Designing an antibody Fv against a prophage protein

The target was a prophage protein with this sequence: MSTIIELHVERNEEGYWTHPDYSALFGDREVISQEEFQAWERKHGLESTITLLENDGDDEIRKRYFEDGETDISEWSPSKPNGEGWFIASIHDTEEGPVCVWLREARSNGE

The starting Fv, with heavy chain (HC) and light chain (LC) each numbered sequentially, was: VH: QVQLVQSGAEVKKPGSSVKVSCKASGYNFGRGAIHWVRQAPGQGLEWMGIIFTLFYFPYYNQRFKGRVTITADESTSTAYMELSSLRSEDTAVYYCARLRVKRDLTSYWGQGTLVTVSS VL: DIVMTQTPLSLSVTPGQPASISCRSSQSLDIGNDNVLLHWYLQKPGQSPQLLIYKASYRASGVPDRFSGSGSGTDFTLKISRVEAEDVGVYYCMQTRQIPRTFGQGTKLEIK

Here is the predicted structure of the unmutated complex.
């Protein structure tokens, strides 16, 4: 059982949010190594995936961000990935546009 | 200026592995993403995967998932693509690319790395 | 995966004449009324690919106005109003509607 649990998502005025335990992984850094991230996932028994605004949400939100240059994505409701147990770890901006990071308990083959 | 400089050409035997590097300069590597695309001789472009350097999330074309590993090292501003269990049909030019800066679609590509797989 | 199909695969054009390249996707690339996730790249001989048209119809920076794109849903067209010698190369459509990103097979444009 993972020690990292789903929390209520309290997005700021522009719609961004990062889970405290996810934020703690990065501390004051914006970047960690892939080895460090994978070790963290293994330690907590988690797997991860993402949803990109570019491929999600309604047309008006994508237009405001990608064409009009607005950073406010508060009206974006990121689509939950296929399968059960996904919870949000982060909604943040990247060079590929806004991303929603999802976590869930990792599944073992043949459980 | 943005540059993506790739490692040199390689000749490999079937069943072995290759690791291609892509050194980035002229921008904040830690906030970027690097795509990998290959092109077999006389053939079209094939998207292999992406790595987001912020939060280090690789995504792979399912066709390659069992054989491809995409990584990044921020301390050297270098992305890597490793392809294992090489076959002759993996002979291709491999490109790294930066295709978006925030709201702007862009087109910054490495020079390409020829990988030849032959017995 | 979204399959992208280009036609023709090869095109030979007299300089100054128009050219038209078609791209068809196996699924709709619309993610809203005005947001079409189809892009065109040009790979000139001996060069890496470069962005030509994005979101079906918008020219990338520095692209001459003789290039235009159109289409929505599953059918897209790239047009060159007057082909010039510098337009020689292979043209690819690419979708960003889903991961994996996928390209069409390419259309080689040559001068007669």
């Amino acid at each position: 059982m993972s020690t990292i649990i789903e929390l209520h998502v309290e997005r700021n005025e522009e719609g961004y949010w990062t889970h405290p335990d996810y934020s703690a992984l990065f501390g004051d850094r914006e970047v960690i190594s892939q080895e460090e991230f994978q070790a963290w996932e293994r330690k907590h028994g988690l797997e991860s995936t993402i949803t990109l605004l570019e491929n999600d949400g309604d047309d008006e939100i994508r237009k405001r961000y990608f064409e009009d240059g607005e950073t406010d994505i508060s009206e974006w409701s990121p689509s939950k990935p296929n399968g059960e147990g996904w919870f949000i770890a982060s909604i943040h901006d990247t060079e590929e546009g806004p991303v929603c990071v999802w976590l869930r308990e990792a599944r073992s083959n043949g459980e | 200026q943005v540059q993506l400089v790739q490692s040199g050409a390689e000749v490999k035997k079937p069943g072995s592995s290759v690791k291609v590097s892509c050194k980035a300069s002229g921008y904040n590597f830690g906030r970027g993403a690097i795509h990998w695309v290959r092109q077999a001789p006389g053939q079209g472009l094939e998207w292999m995967g992406i790595i987001f350097t912020l939060f280090y999330f690789p995504y792979y074309n399912q066709r390659f998932k069992g054989r491809v590993t995409i990584t990044a090292d921020e301390s050297t501003s270098t992305a890597y693509m490793e392809l294992s269990s090489l076959r002759s049909e993996d002979t291709a030019v491999y490109y790294c690319a930066r295709l978006r800066v925030k709201r702007d679609l862009t087109s910054y590509w490495g020079q390409g790395t020829l990988v030849t797989v032959s017995s | 995966d979204i399959v992208m199909t280009q036609t023709p695969l090869s095109l030979s054009v007299t300089p100054g004449q128009p050219a038209s390249i078609s791209c068809r996707s196996s699924q709709s690339l619309d993610i809203g009324n005005d947001n079409v996730l189809l892009h065109w790249y040009l790979q000139k001989p001996g060069q890496s690919p470069q962005l030509l048209i994005y979101k079906a119809s918008y020219r990338a920076s520095g692209v001459p106005d003789r290039f235009s794109g159109s289409g929505s849903g599953t059918d897209f067209t790239l047009k060159i109003s007057r082909v010039e010698a510098e337009d020689v190369g292979v043209y690819y459509c690419m979708q960003t509607r889903q991961i994996p990103r996928t390209f069409g097979q390419g259309t080689k444009l040559e001068i007669k």

All structures and binding effects described here were computed, and none were measured.

The first variant combined HC Y56→W and R103→S with LC T96→S and R101→Y, and predicted affinity fell. In the starting design, HC Y56 lay along target residues V31 to Q34, and HC R103 rested on target F66 and G69. LC T96 and R101 both made polar bonds to target E54 and N55, including a salt bridge from the arginine to E54 that tyrosine cannot form. The variant could not be placed reliably on the target, so its new contacts were unknown.

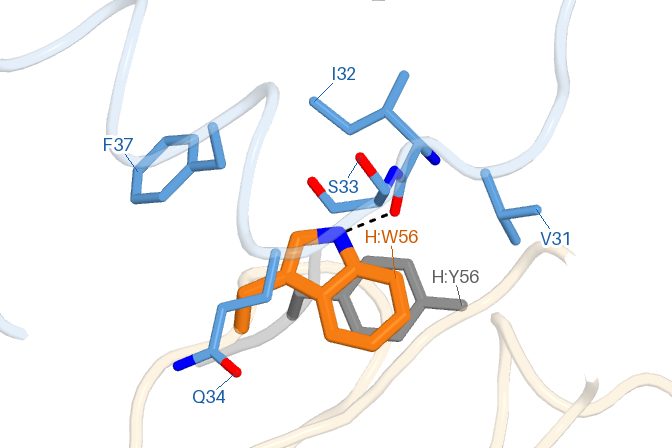
HC Y56→W beside target V31 to Q34 and F37, with the old side chain gray, the new one orange and target residues blue. These views use one predicted model apiece and draw its polar contacts as dashes; some don't hold up in repeat predictions, and the text doesn't count them.

With HC Y27→A and Y59→D plus LC D34→Y and L37→N, predicted affinity held about level. LC D34 had sat near target D59, acid against acid, whereas the tyrosine packed against target D59 and K63 and hydrogen-bonded to R62 and E67. However, HC D59 lost the tyrosine's hydrogen bonds to target T49 and I50, LC N37 only grazed target E54 where leucine had packed, and HC A27 gave up a faint contact with target E95. Gains and losses may have cancelled, and the starting design was kept.

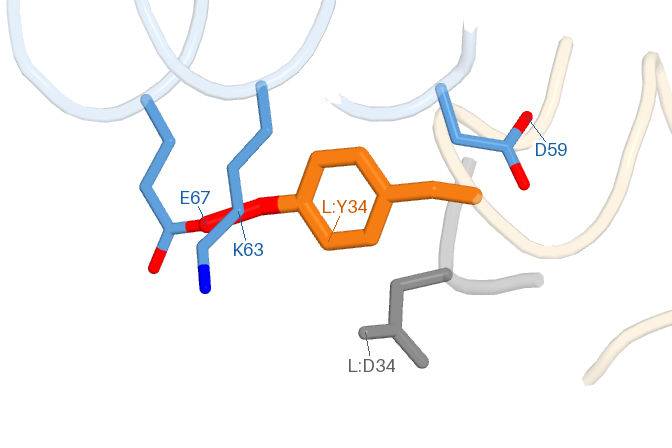
LC D34→Y with target D59, K63 and E67.

Pairing HC R98→E with LC N33→R lowered predicted affinity. HC R98 had formed a salt bridge from CDR-H3 to target E95, while LC N33 had only brushed target D59. No dependable structure emerged. Turning an attraction to target E95 into a repulsion was a plausible cause, although that change was not tested alone.

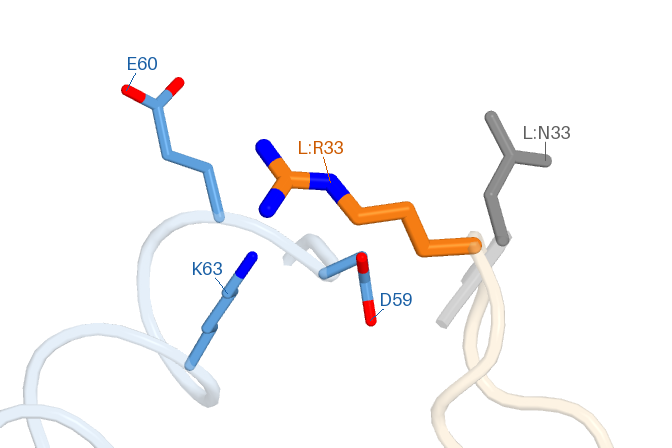
LC N33→R, overlaid on the earlier pose, near target D59, E60 and K63.

Predicted affinity also fell with LC Y58→R and R101→H. LC Y58, in CDR-L2, had made no lasting contact, but LC R101, in CDR-L3, had bonded to target E54 and N55. Histidine is shorter than arginine and mostly uncharged at neutral pH, so it would probably partner that glutamate less well. The new pose was too uncertain to confirm this.

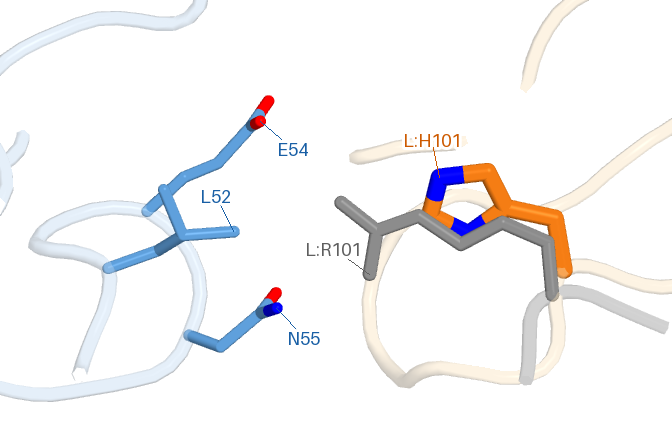
LC R101→H with target L52, E54 and N55.

The next variant carried HC R100→L and LC I31→L, and its predicted affinity dropped. HC R100 had formed a salt bridge with target E54 and lain against F66, E95 and E96. Leucine would offer no positive charge to these acidic surroundings. The LC change only rearranged a hydrophobic side chain beside target N55, D56 and R62, so it looked milder, but there was no trustworthy model of either leucine.

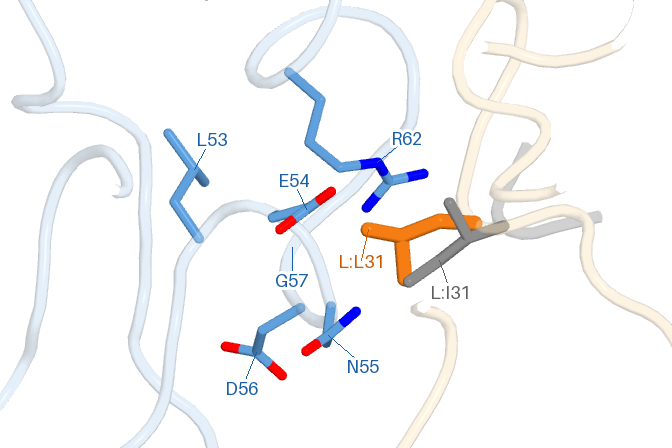
LC I31→L, overlaid on the earlier pose, beside target L53 to G57 and R62.

HC I50→H together with Y56→N brought a fall in predicted affinity. Both sat in CDR-H2, the isoleucine against target E96 and the tyrosine against target V31 to Q34. A small polar asparagine would be expected to cover less of that stretch than an aromatic ring, though the variant's own contacts could not be established.

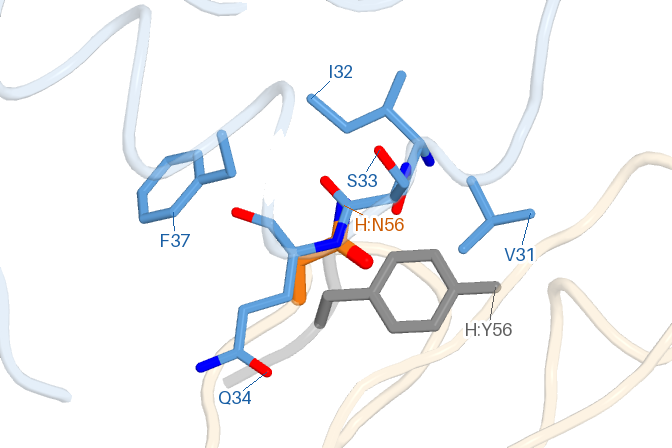
HC Y56→N with target V31 to Q34 and F37.

After HC A33→G and Y56→F, predicted affinity fell. These changes removed only the methyl group of an alanine touching target E96 and the hydroxyl of a tyrosine beside target V31 to Q34. Glycine may also have made CDR-H1 more flexible. With the binding mode unresolved, the cause remained open.

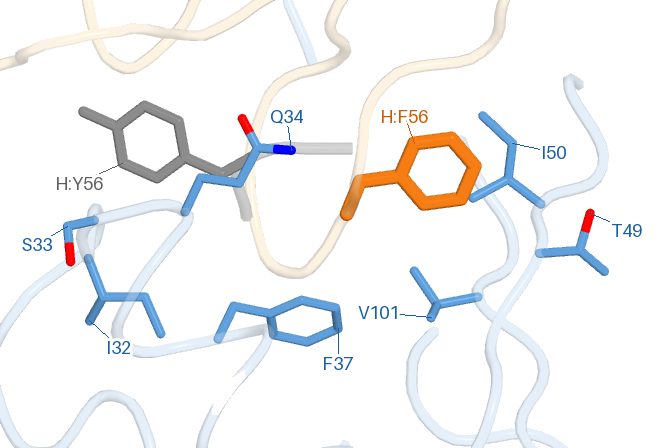
HC Y56→F, overlaid on the earlier pose, with target residues including I32, Q34, F37 and I50.

A variant with HC I50→P, L54→G, F55→N and P58→M had lower predicted affinity. All the original residues had supplied packing: HC I50 against target E96, HC L54 against target E30 and H92, HC F55 against target Y22, F26 and H92, and HC P58 against target Q34. No clear pose replaced this arrangement. The changes stripped hydrophobic surface from CDR-H2, and moving a proline while adding a glycine may have reshaped it.

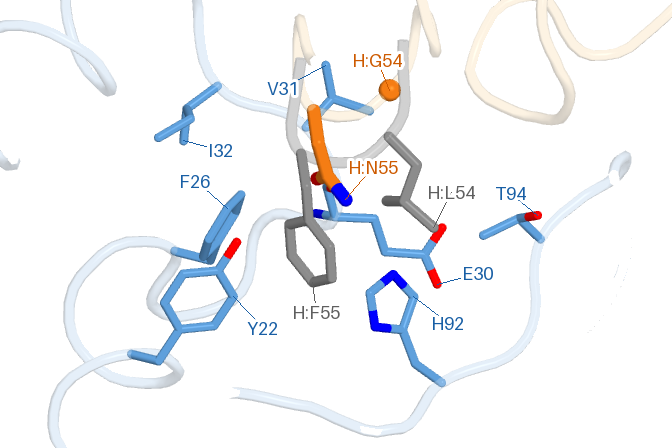
HC F55→N and L54→G, overlaid on the earlier pose, near target Y22, F26, E30 and H92.

Predicted affinity declined when HC R31→Y, I51→T and R98→S were combined with LC G32→L. HC R31 and R98 had formed salt bridges with target E30 and E95, respectively. HC I51 had no stable contact, and LC G32 only skimmed target D59 and R62. Losing positive charge opposite an acidic surface was a likely cost, although the new side chains could not be located with confidence.

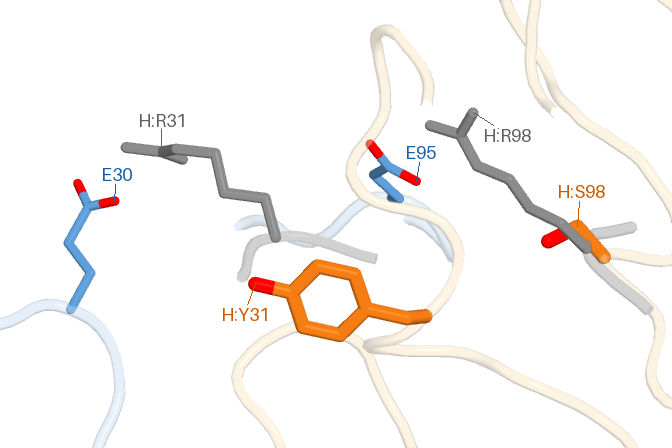
HC R31→Y and R98→S, overlaid on the earlier pose, with target E30 and E95.

The changes HC F55→A, Y56→W, R100→L and K102→F made predicted affinity fall. They removed a ring from beside target Y22, F26 and H92, enlarged the one along target V31 to Q34, and took away the charges that paired HC R100 with target E54 and HC K102 with target D93. The modelled complex was unreliable, and no single change could be blamed.

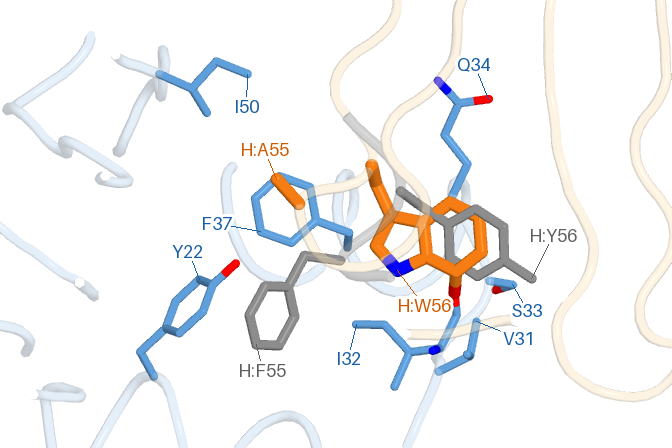
HC Y56→W and F55→A with target Y22, V31 to Q34, F37 and I50.

For HC L54→F and R103→A with LC L37→I and K55→R, predicted affinity went down. HC L54 had touched target E30 and H92, LC L37 had rested on target E54, and LC K55 had just reached target E67. Alanine probably could not replace the long reach of HC R103 to target F66 and G69, but no firm structure was available to check this.

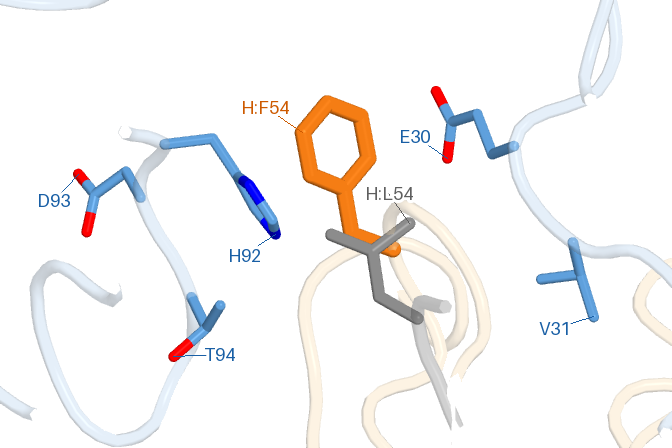
HC L54→F with target E30, V31 and H92 to T94.

HC Y56→W and R103→S were then tried without the LC changes of the first variant, and predicted affinity again fell. The HC pair was therefore enough to do harm. The placement was again uncertain, so the cost could have come from a bulkier ring beside target V31 to Q34, from lost contact with target F66 and G69, or from both. The starting sequence remained the best design so far.

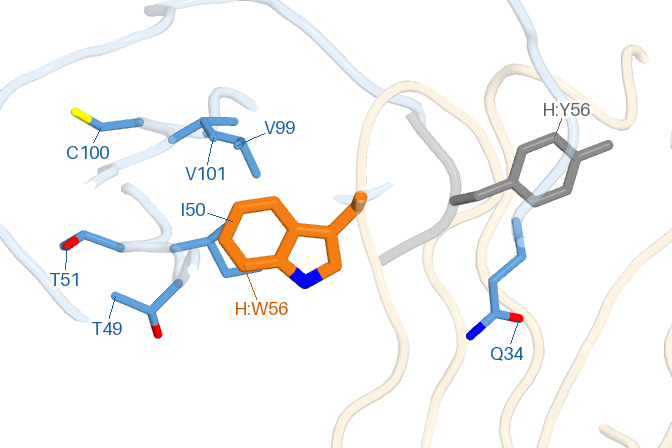
HC Y56→W, overlaid on the earlier pose, with target Q34, T49 to T51 and V99 to V101.

With HC L54→F, F57→Q and K102→F plus LC N35→W, predicted affinity rose sharply. The Fv shifted on the target. Where HC L54 had touched target E30 and H92, the phenylalanine settled against target T94, E96 and V99. HC F102 traded the lysine's salt bridge to target D93 and backbone bond to E95 for packing against target Y65, F66, E96 and G97. LC N35 had scarcely met the target, but the tryptophan lay against target R62, K63 and F66 and hydrogen-bonded to the backbone of E54. Broad rings suit both aromatic neighbours and the hydrocarbon stems of arginine and lysine, which may explain their fit on this target helix.

There were losses too. HC Q57 only grazed target E41 and S48, whereas phenylalanine had nestled among target Y22, F37, S48, I50 and V101. HC R31 left target E30 for the backbone of D93, and target E96 lost HC H35 and I50 while gaining a hydrogen bond to the backbone of HC A33. HC L54→F and K102→F had each appeared in a losing variant, so the credit belonged to the combination. It was carried forward whole as the best design so far.

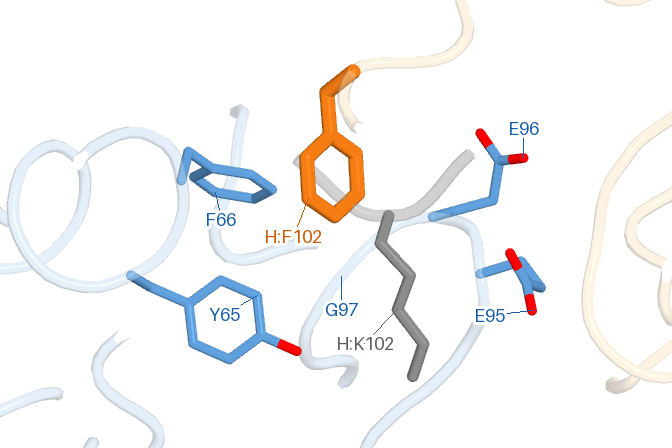
HC K102→F with target Y65, F66 and E95 to G97, the old binder overlaid on the new pose.

Adding LC I31→L and N33→D to that design raised predicted affinity. The leucine kept the packing against target N55 and R62 and added D56, though a backbone hydrogen bond to R62 was lost. LC D33 retained the backbone bond to target D59 while bringing a like charge close to it. Elsewhere, HC R31 regained its salt bridge with target E30. That bridge and the wider packing may have helped, but the local contacts did not clearly explain the gain. Both changes joined the best design so far.

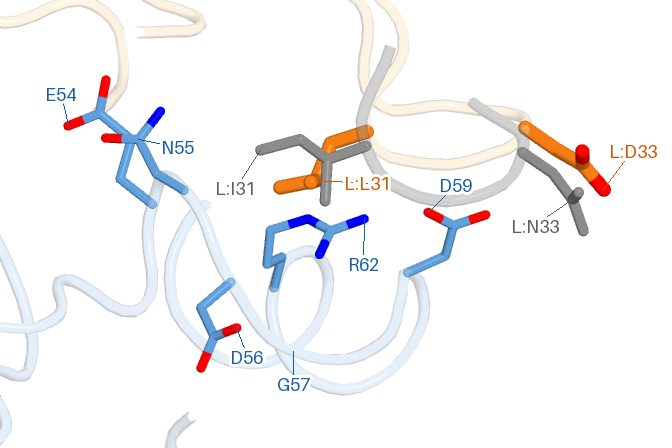
LC I31→L and N33→D with target E54 to G57, D59 and R62.

From this new base, HC G30→R, F54→I and Y56→W with LC D34→L caused a steep fall in predicted affinity. HC F54 had been seated among target I50, T94, E96 and V99, whereas isoleucine met only H92. HC Y56 had covered target I32, S33, Q34 and F37, with hydrogen bonds to I32 and Q34, but tryptophan kept only the packing against I32. HC R30 found no steady partner where glycine had brushed target V31, and HC R31 lost its bonds to target E30 and D93. Closer contact between LC L34 and target D59 apparently could not compensate, and the variant was dropped.

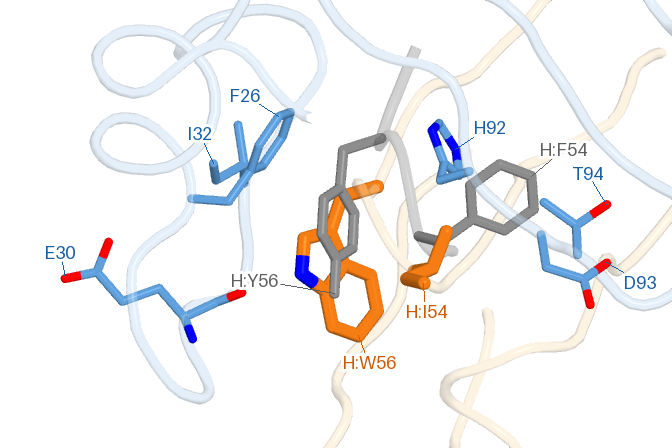
HC Y56→W and F54→I with target F26, E30, I32 and H92 to T94, the old binder overlaid on the new pose.

Next came HC F54→T and V101→N with LC K55→R and R97→L, and predicted affinity fell far below that of the best design so far. The pose moved, and HC T54 lay by target H92 and the backbone of D93, away from the patch the ring had filled. HC N101 gained a hydrogen bond to target E95 where valine had hardly touched E54. LC R55 preserved the salt bridge to target E67, and LC L97 stayed marginal beside target N55. Losing the ring may have unseated the neighbouring CDR-H1, since HC R31 and A33 lost their bonds to target E30, D93 and E96.

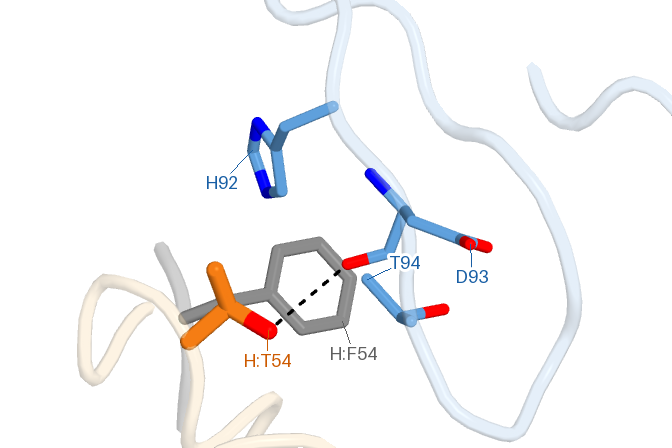
HC F54→T with target H92, D93 and T94, the old binder overlaid on the new pose.

A large fall in predicted affinity followed HC F54→Y, F55→E, Y56→D and R100→S. HC Y54 made only glancing contacts, away from the phenylalanine's site. HC F55 had lain against target S48, T49, I50 and V101, but the glutamate sat by target F26 and H92. HC D56 kept target S33 and Q34 while losing I32 and F37, and HC S100 kept a hydrogen bond to the backbone of target E95 but lost the salt bridge. Acidic side chains were probably poor substitutes for rings on hydrophobic patches of an already acidic target.

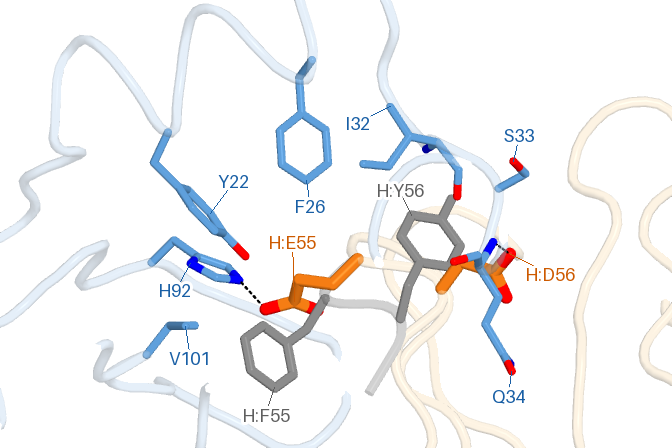
HC Y56→D and F55→E with target residues including F26, I32 to Q34 and H92, the old binder overlaid on the new pose.

The best design overall carried HC L54→F, F57→Q and K102→F with LC I31→L, N33→D and N35→W. Its predicted affinity was far above that of the start, and its interface was modelled with moderate confidence.

Its sequence was: VH: QVQLVQSGAEVKKPGSSVKVSCKASGYNFGRGAIHWVRQAPGQGLEWMGIIFTFFYQPYYNQRFKGRVTITADESTSTAYMELSSLRSEDTAVYYCARLRVFRDLTSYWGQGTLVTVSS VL: DIVMTQTPLSLSVTPGQPASISCRSSQSLDLGDDWVLLHWYLQKPGQSPQLLIYKASYRASGVPDRFSGSGSGTDFTLKISRVEAEDVGVYYCMQTRQIPRTFGQGTKLEIK

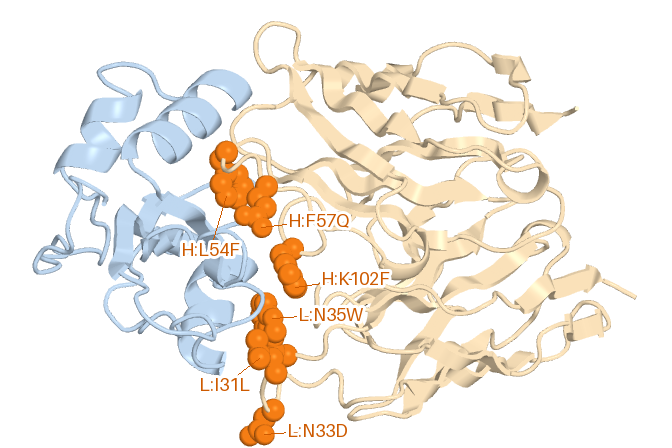
The final complex, with the target pale blue, the binder pale orange and side chains that differ from the start as orange spheres.

Taken together, the predictions favored a binder that laid aromatic rings on this target's hydrophobic patches. In CDR-H2, these were HC F52 against target I50 and L52, HC F54 against target I50, T94 and V99, HC F55 against target S48 to I50 and V101, and HC Y56 along target I32 to Q34 and F37. HC F102 and LC W35 met at target F66, with the aliphatic LC L31 nearby on target N55, D56 and R62. Around this packing, the predictions favored positive charges facing acids: HC R31 for target E30, HC R98 and R100 for target E95, and LC K55 for target E67.

The predictions disfavored variants that removed those HC arginines, put small or polar residues at HC 54 to 56, or replaced HC F54 or Y56 even with another aromatic residue. Every variant carried several changes, so these preferences were better supported as a pattern than as rules for single positions.